Reshaping a minibinder against a DUF1801 protein

A tryptophan lies on one of the strands of our target, a DUF1801 domain-containing protein from Verrucomicrobiota. With nearby tyrosines and a histidine, it offers an aromatic surface bordered by polar loops. Nothing here has been tested at the bench: all structures and effects on binding come from computation.

Target sequence: MKAAPDVTTPTAYLAALPPERKAALTTLHRAIRQAVPKLKPGMCHGMIGYGIGPYKTKSGCSGEWFKVGLANQKNNLALYICSVDADSRYLVEREAHRLGKVSCGKSCIRFKKLEQLDLDVALELVKEAATLPMLGV

Starting minibinder, 91 residues: QEYEEYFQNTNEVEIEETEKGYVLKLKINNETIEFEKDKNSKDGKYSFRDFNKGKKHVLTLEDFLFLLNLFIELFDEEQQKKIKKFMKLVQ

Predicted complex (target, then binder):
Amino acid sequence: MKAAPDVTTPTAYLAALPPERKAALTTLHRAIRQAVPKLKPGMCHGMIGYGIGPYKTKSGCSGEWFKVGLANQKNNLALYICSVDADSRYLVEREAHRLGKVSCGKSCIRFKKLEQLDLDVALELVKEAATLPMLGV
Amino acid sequence: QEYEEYFQNTNEVEIEETEKGYVLKLKINNETIEFEKDKNSKDGKYSFRDFNKGKKHVLTLEDFLFLLNLFIELFDEEQQKKIKKFMKLVQ
């Protein structure tokens, strides 16, 4: 795989994708923007991040993370929902059985085609994440 | 114009064993993040470098693992296997 092009905005990120992946991520981008308009989009860690803000470890190391993220990866598309609920359960793990024909990590939902994702459920989680603290210490 | 086949994430994972310790290098697009366990330092066992900030941070094991568990999610399944191998190696 070749190095990513020079991408500094979500618009440029989406524009650089091959047609099939571009269509899928643009649809998701628009849906996320509509669902949580207060979570501002930007580039973070090589992907589109929504609600970019600081994390801080107990020992004082800090950096940037995001509440929701959207990425094109080598073998899949990825939607990130980076929150835990009041019971410290990762939202993605909690709802993995409802998200469709996808592969889930703790905060990552991976799929090859948009129709594999249950978008309504994903947007429920996106909206819930917007009401929760960003994942961090 | 400069559409080079695309591909947004050029994420790479490298693990290096040196005389000084074990280094996990995570390349996230144009960023490099390094996690290191120092074999030869009795107090500086775990460190993290966020290349965008340039500073090296000495961490507790707890914070080291917290950051590893945060960043691992940015990688695909095959790359995560390498990161998990590193996590076992350094504990």

The binder lays its second helix across this surface, while its first helix and several strands touch the edges. Each round makes one or two replacements in the parent sequence, meaning the best binder so far. Replacements are carried forward only when they improve on it.

Problem: What does Leu70Met do in the binder's second helix?

Solution: It is predicted to be neutral. Leucine rests against target Tyr55, Trp65 and Leu135, while methionine keeps only the aromatic pair. A flexible, nonpolar chain seems an adequate substitute.

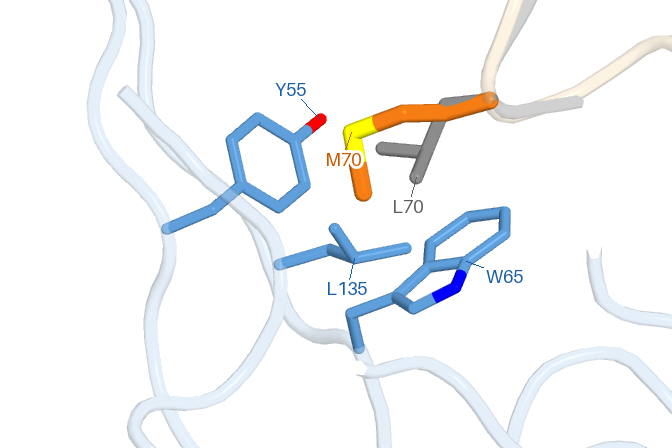
Leu70Met, with the old side chain in gray, the new one in orange, and target Tyr55, Trp65 and Leu135 in blue. Here and below, any dashes link polar atoms that lie close in one sampled model; the discussion ignores those that don't recur across predictions.

Problem: How does Phe7Gly+Leu67Phe, spanning the first and second helices, fare?

Solution: Predicted binding is weaker. Glycine gives up the contact with target Asn72. Phe67 keeps target Tyr55 and Thr57 and adds Cys61, but binder Leu70 loses target Tyr55 and some hydrogen bonds rearrange. Either replacement could be responsible.

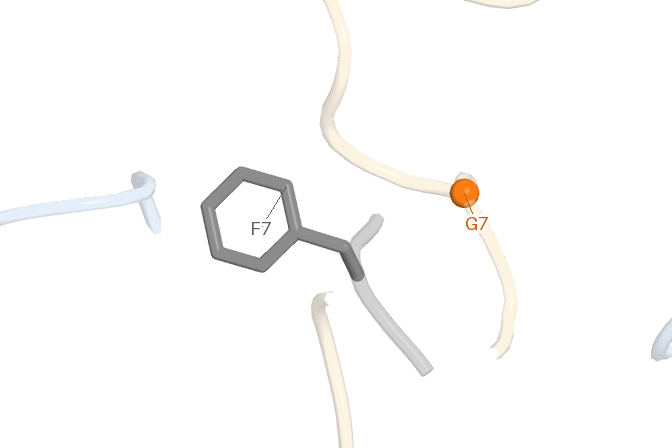
Phe7Gly, with the old binder laid onto the new pose and no target residue near enough to draw.

Problem: What follows from Glu62Asp+Phe71Tyr, both in the second helix?

Solution: Computed binding holds steady. The shorter aspartate loses the salt bridge to target Lys58, while tyrosine meets target His45 and Trp65 as phenylalanine does. The salt bridge appears dispensable, at least in this pair.

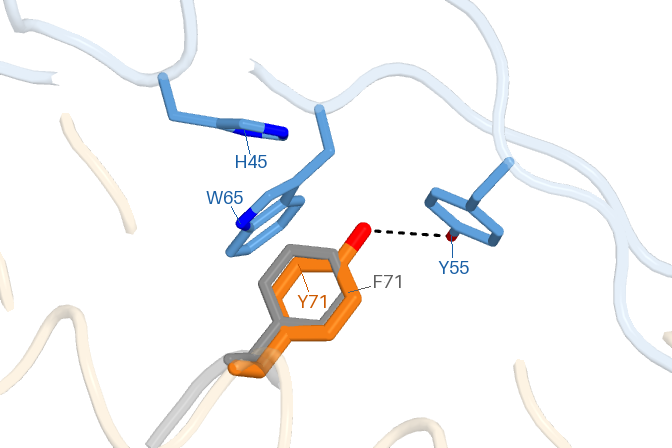
Phe71Tyr beside target His45, Tyr55 and Trp65.

Problem: What happens with Ile28Ala, on the second strand?

Solution: The modelled interaction gets weaker. Isoleucine leans on target His45, which alanine cannot reach. Binder Glu73 also loses its hydrogen bonds to the backbone of target Lys106 and Cys108, so the larger side chain may help seat the whole binder.

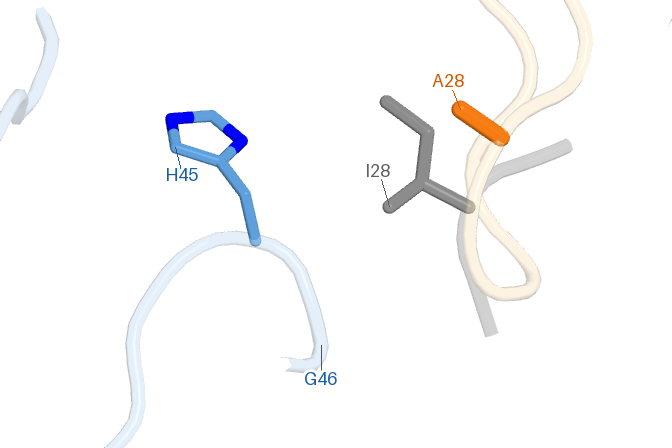
Ile28Ala near target His45 and Gly46.

Problem: What does Leu67Phe do by itself?

Solution: It is predicted to diminish binding sharply. The ring still touches target Tyr55 and Thr57, but its neighbors suffer: binder Phe48 leaves target Cys61, Leu70 leaves target Tyr55, and Asp63 loses its hydrogen bond to the target Lys58 backbone. Phenylalanine is probably too bulky here.

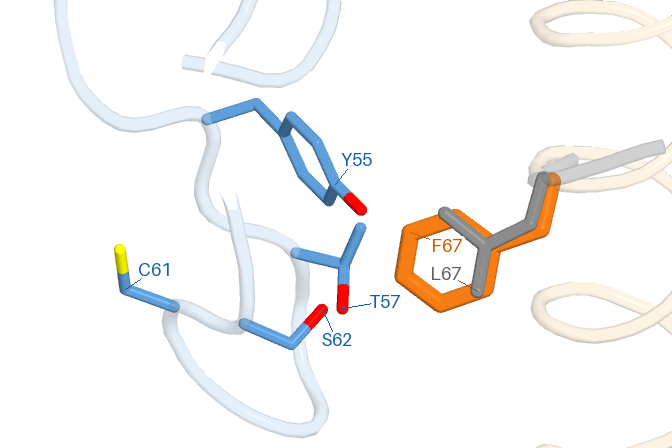
Leu67Phe among target Tyr55, Thr57, Cys61 and Ser62.

Problem: What about Gln8Met+Phe71Tyr, one in each of the first two helices?

Solution: Predicted binding is essentially unchanged. Glutamine only grazes target Asn72, whereas methionine settles against target Lys74, with no evident payoff. Tyr71 again preserves the contacts with target His45 and Trp65.

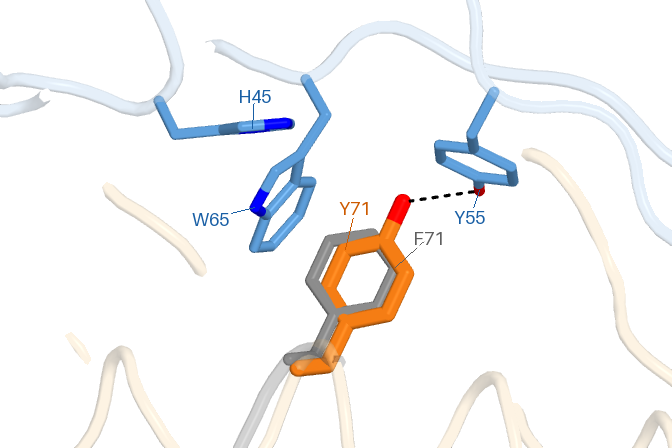
Phe71Tyr with target His45, Tyr55 and Trp65.

Problem: How does the third strand respond to Glu31Gly?

Solution: Computed binding goes down. Glutamate hydrogen-bonds to target His45, and glycine has no side chain to offer. The lost bond is a plausible cause, though glycine may also loosen the strand.

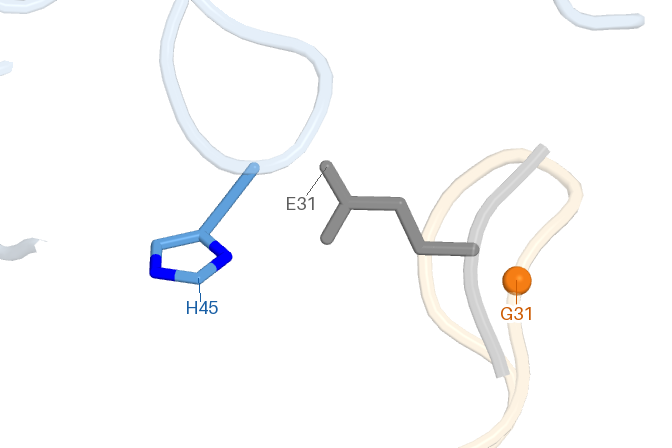
Glu31Gly next to target His45.

Problem: What is the effect of Asn9Val in the first helix?

Solution: The modelled interaction stays about the same. Asparagine donates a hydrogen bond to the backbone of target Asn72, while valine makes no lasting contact. That bond seems to contribute little.

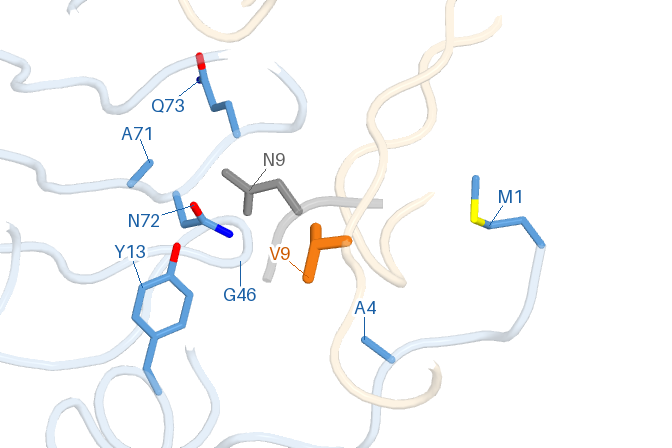
Asn9Val with nearby target residues including Ala71, Asn72 and Gln73.

Problem: Where does Glu62Thr+Phe66Tyr, in the second helix, take the design?

Solution: The pair is predicted to be deleterious. Threonine drops the salt bridge to target Lys58. Tyrosine keeps the packing on target Thr57 and Gly136 and adds a hydrogen bond to the latter's backbone. Since losing the salt bridge is tolerated in round 3, the cost may lie in the added hydroxyl at 66 or threonine's poor fit to helices; neither is tested alone.

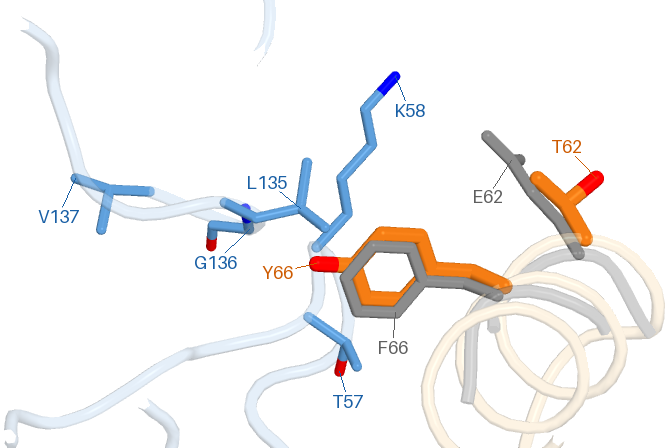
Glu62Thr+Phe66Tyr near target Thr57, Lys58, Leu135 and Gly136.

Problem: What comes of Glu2Asp+Lys53Arg, both in loops?

Solution: Computed binding hardly moves. Neither acid at position 2 holds on to the target. Arginine gives up lysine's hydrogen bond to the target Ser62 backbone and merely brushes target Glu64, suggesting that bond is optional.

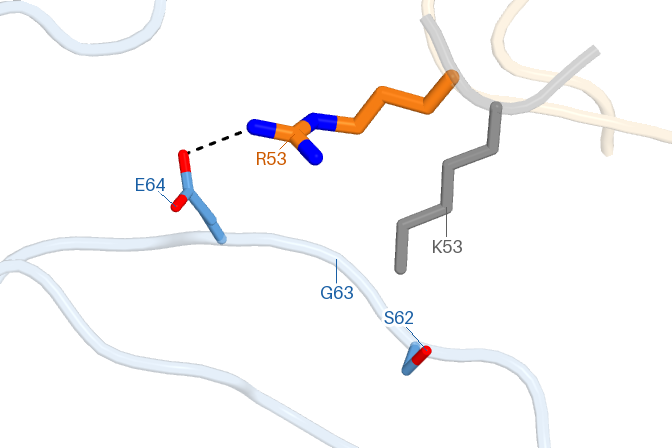
Lys53Arg beside target Ser62, Gly63 and Glu64.

Problem: What does Glu73Gln+Leu74Pro do at the end of the second helix?

Solution: It is predicted to be neutral, although the pose shifts. Glutamine loses glutamate's hydrogen bonds to the backbone of target Lys106, Ser107 and Cys108, keeps the one to the Ser107 side chain, and packs against target Cys82 and Leu135. Proline retains target Trp65 and Tyr80 but not His45. New hydrogen bonds, including those from binder Asn11 to target Gln73 and Tyr80, may compensate.

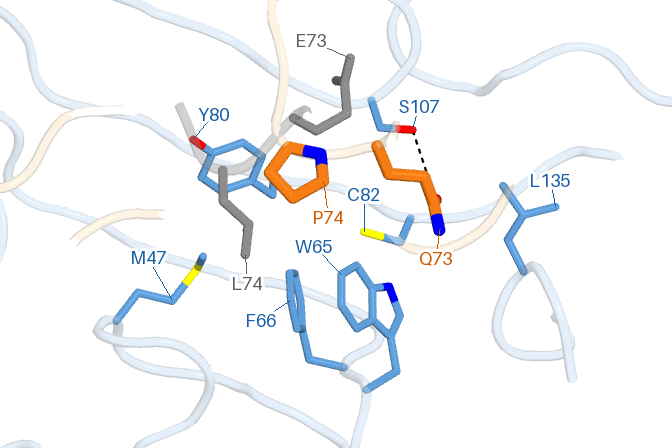
Glu73Gln+Leu74Pro among target residues including Trp65, Tyr80, Cys82, Ser107 and Leu135.

Problem: How does His57Trp+Leu70Met, on the fifth strand and second helix, fare?

Solution: The modelled interaction gets stronger, and this becomes the parent sequence. Tryptophan keeps histidine's contact with target Cys61 and hydrogen-bonds to the backbone of target Gly60. Met70 now touches only target Trp65, while binder Asp63 gains a hydrogen bond to target Thr57. Leu70Met alone is predicted to be neutral, so the larger ring at 57 is the likelier source of the gain.

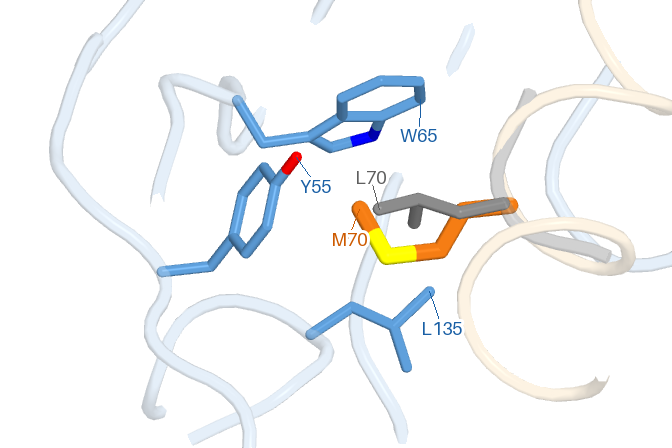
Leu70Met with target Tyr55, Trp65 and Leu135.

Problem: What happens with Leu67Phe+Glu73Ala in the second helix?

Solution: Predicted binding is much weaker. Phe67 touches target Tyr55, Thr57 and Cys61, just as leucine does in this parent. Alanine abandons the hydrogen bonds to the target loop around Ser107. That could hurt, but Leu67Phe alone is already very costly in round 5, so alanine's share is unknown.

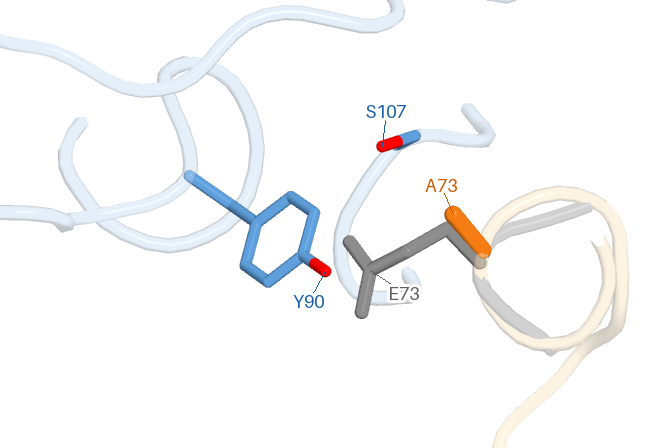
Glu73Ala near target Tyr90 and Ser107, with the old binder laid onto the new pose.

Problem: What does Asp76Glu do in the loop after the second helix?

Solution: It is predicted to boost binding, and it joins the parent sequence. Aspartate has no stable contact. Glutamate lies against target Gln73, Lys74 and Asn75, hydrogen-bonding to the backbone of Lys74, Asn75 and Asn76 and to both asparagine side chains. One extra methylene apparently brings the carboxylate within reach of this loop's amide groups.

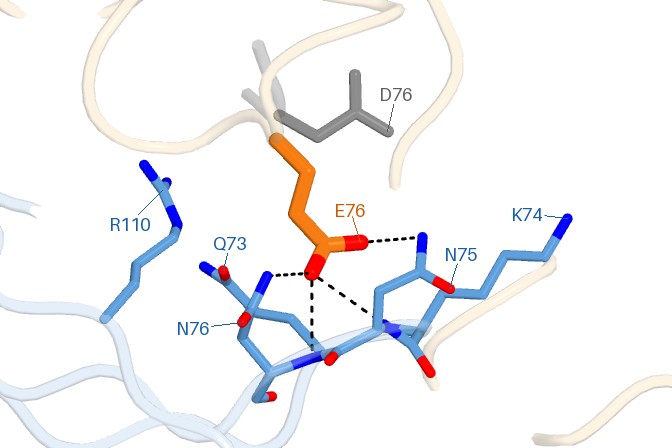
Asp76Glu with target Gln73, Lys74, Asn75, Asn76 and Arg110.

Problem: How does the second helix take Asp63Lys?

Solution: Computed binding goes down steeply. Aspartate hydrogen-bonds to the side chains of target Thr57 and Ser59 and to the Ser59 backbone, whereas lysine only rests on Thr57. Binder Phe66 and Leu67 also lose target Thr57, and Phe71 loses target His45. A long, positive chain cannot accept those bonds and probably unseats the helix.

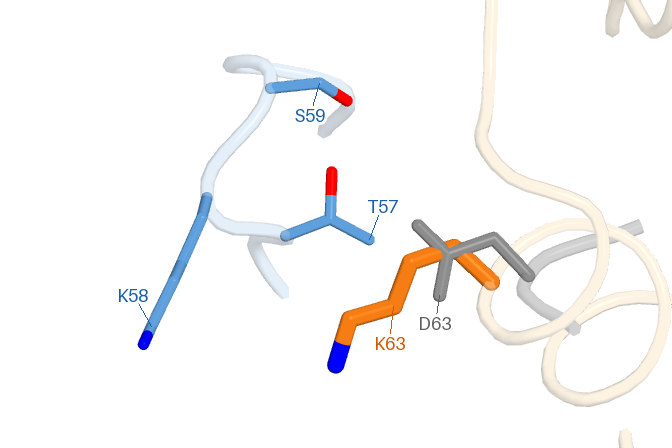
Asp63Lys beside target Thr57, Lys58 and Ser59.

Problem: What follows from Phe71Trp in the same helix?

Solution: Predicted binding stays level. Tryptophan keeps phenylalanine's partners, target His45 and Trp65. There seems to be room for a larger ring, but no reward for it.

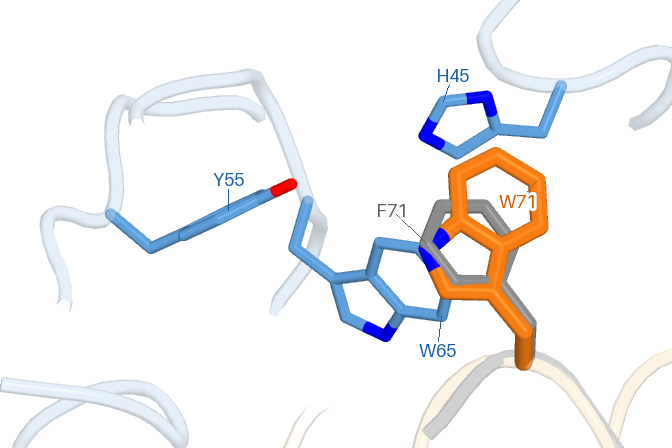
Phe71Trp against target His45, Tyr55 and Trp65.

Problem: What about Glu14Ile, on the first strand?

Solution: The modelled interaction is unaffected. Neither side chain engages the target, which likely explains why removing the charge matters so little.

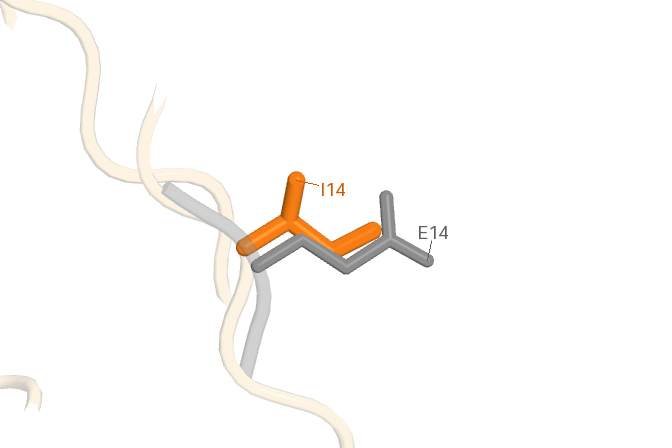
Glu14Ile, with no target residue close enough to draw.

Problem: What is the effect of Asn29Gly, in the loop after the second strand?

Solution: It is predicted to be neutral. Asparagine touches target Gly46 and glycine does not, so this contact appears expendable.

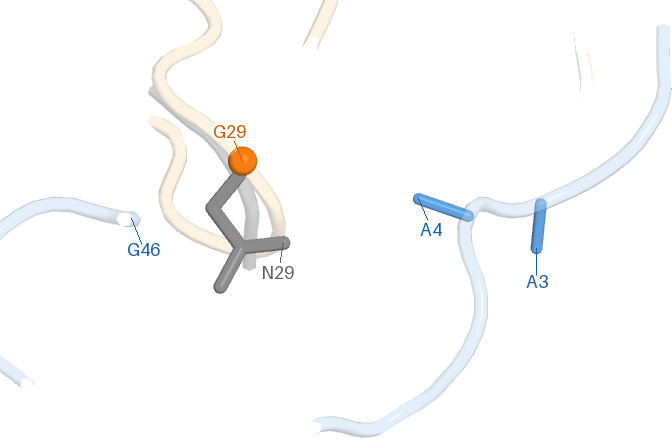
Asn29Gly near target Ala3, Ala4 and Gly46.

The best design is the parent sequence from round 14, carrying His57Trp+Leu70Met+Asp76Glu. Its predicted binding is far stronger than the starting binder's, and its interface is modelled with confidence.

Final sequence: QEYEEYFQNTNEVEIEETEKGYVLKLKINNETIEFEKDKNSKDGKYSFRDFNKGKKWVLTLEDFLFLLNMFIELFEEEQQKKIKKFMKLVQ

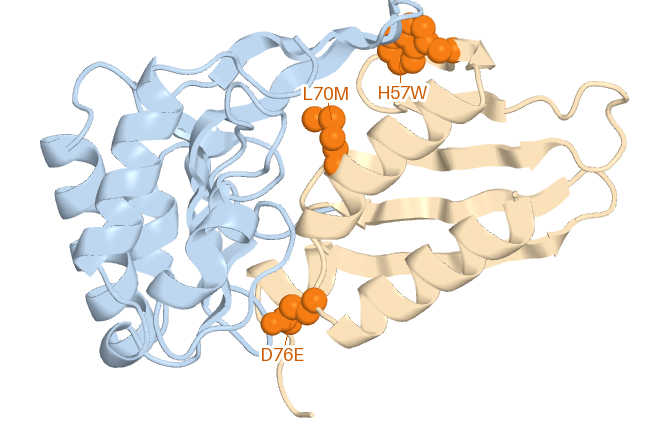
The final complex, with the target in pale blue, the binder in pale orange, and side chains that differ from the start as orange spheres.

So what does this target want? The predictions favor a nonpolar helix face over target Tyr55, Thr57, Trp65 and Tyr80, built from binder positions 66, 67, 70, 71 and 74. Position 67 prefers leucine to phenylalanine, 70 takes leucine or methionine, and 71 accepts phenylalanine, tyrosine or tryptophan. Binder Ile28 and Glu31 support target His45, and tryptophan at 57 appears to suit target Cys61, although its hydrogen bond to Gly60 does not persist in the final model.

Around that core, the predictions favor carboxylates that reach the target's polar groups: aspartate at binder position 63 for Thr57 and Ser59, and glutamate at 76 for the loop from Lys74 to Asn76. Binder Glu73 plays a similar part at target Ser107, though glutamine with proline at 74 is tolerated in a shifted pose. The replacements to avoid, by these predictions, are phenylalanine at 67, lysine at 63, alanine at 28, glycine at 31, and the pairing of threonine at 62 with tyrosine at 66.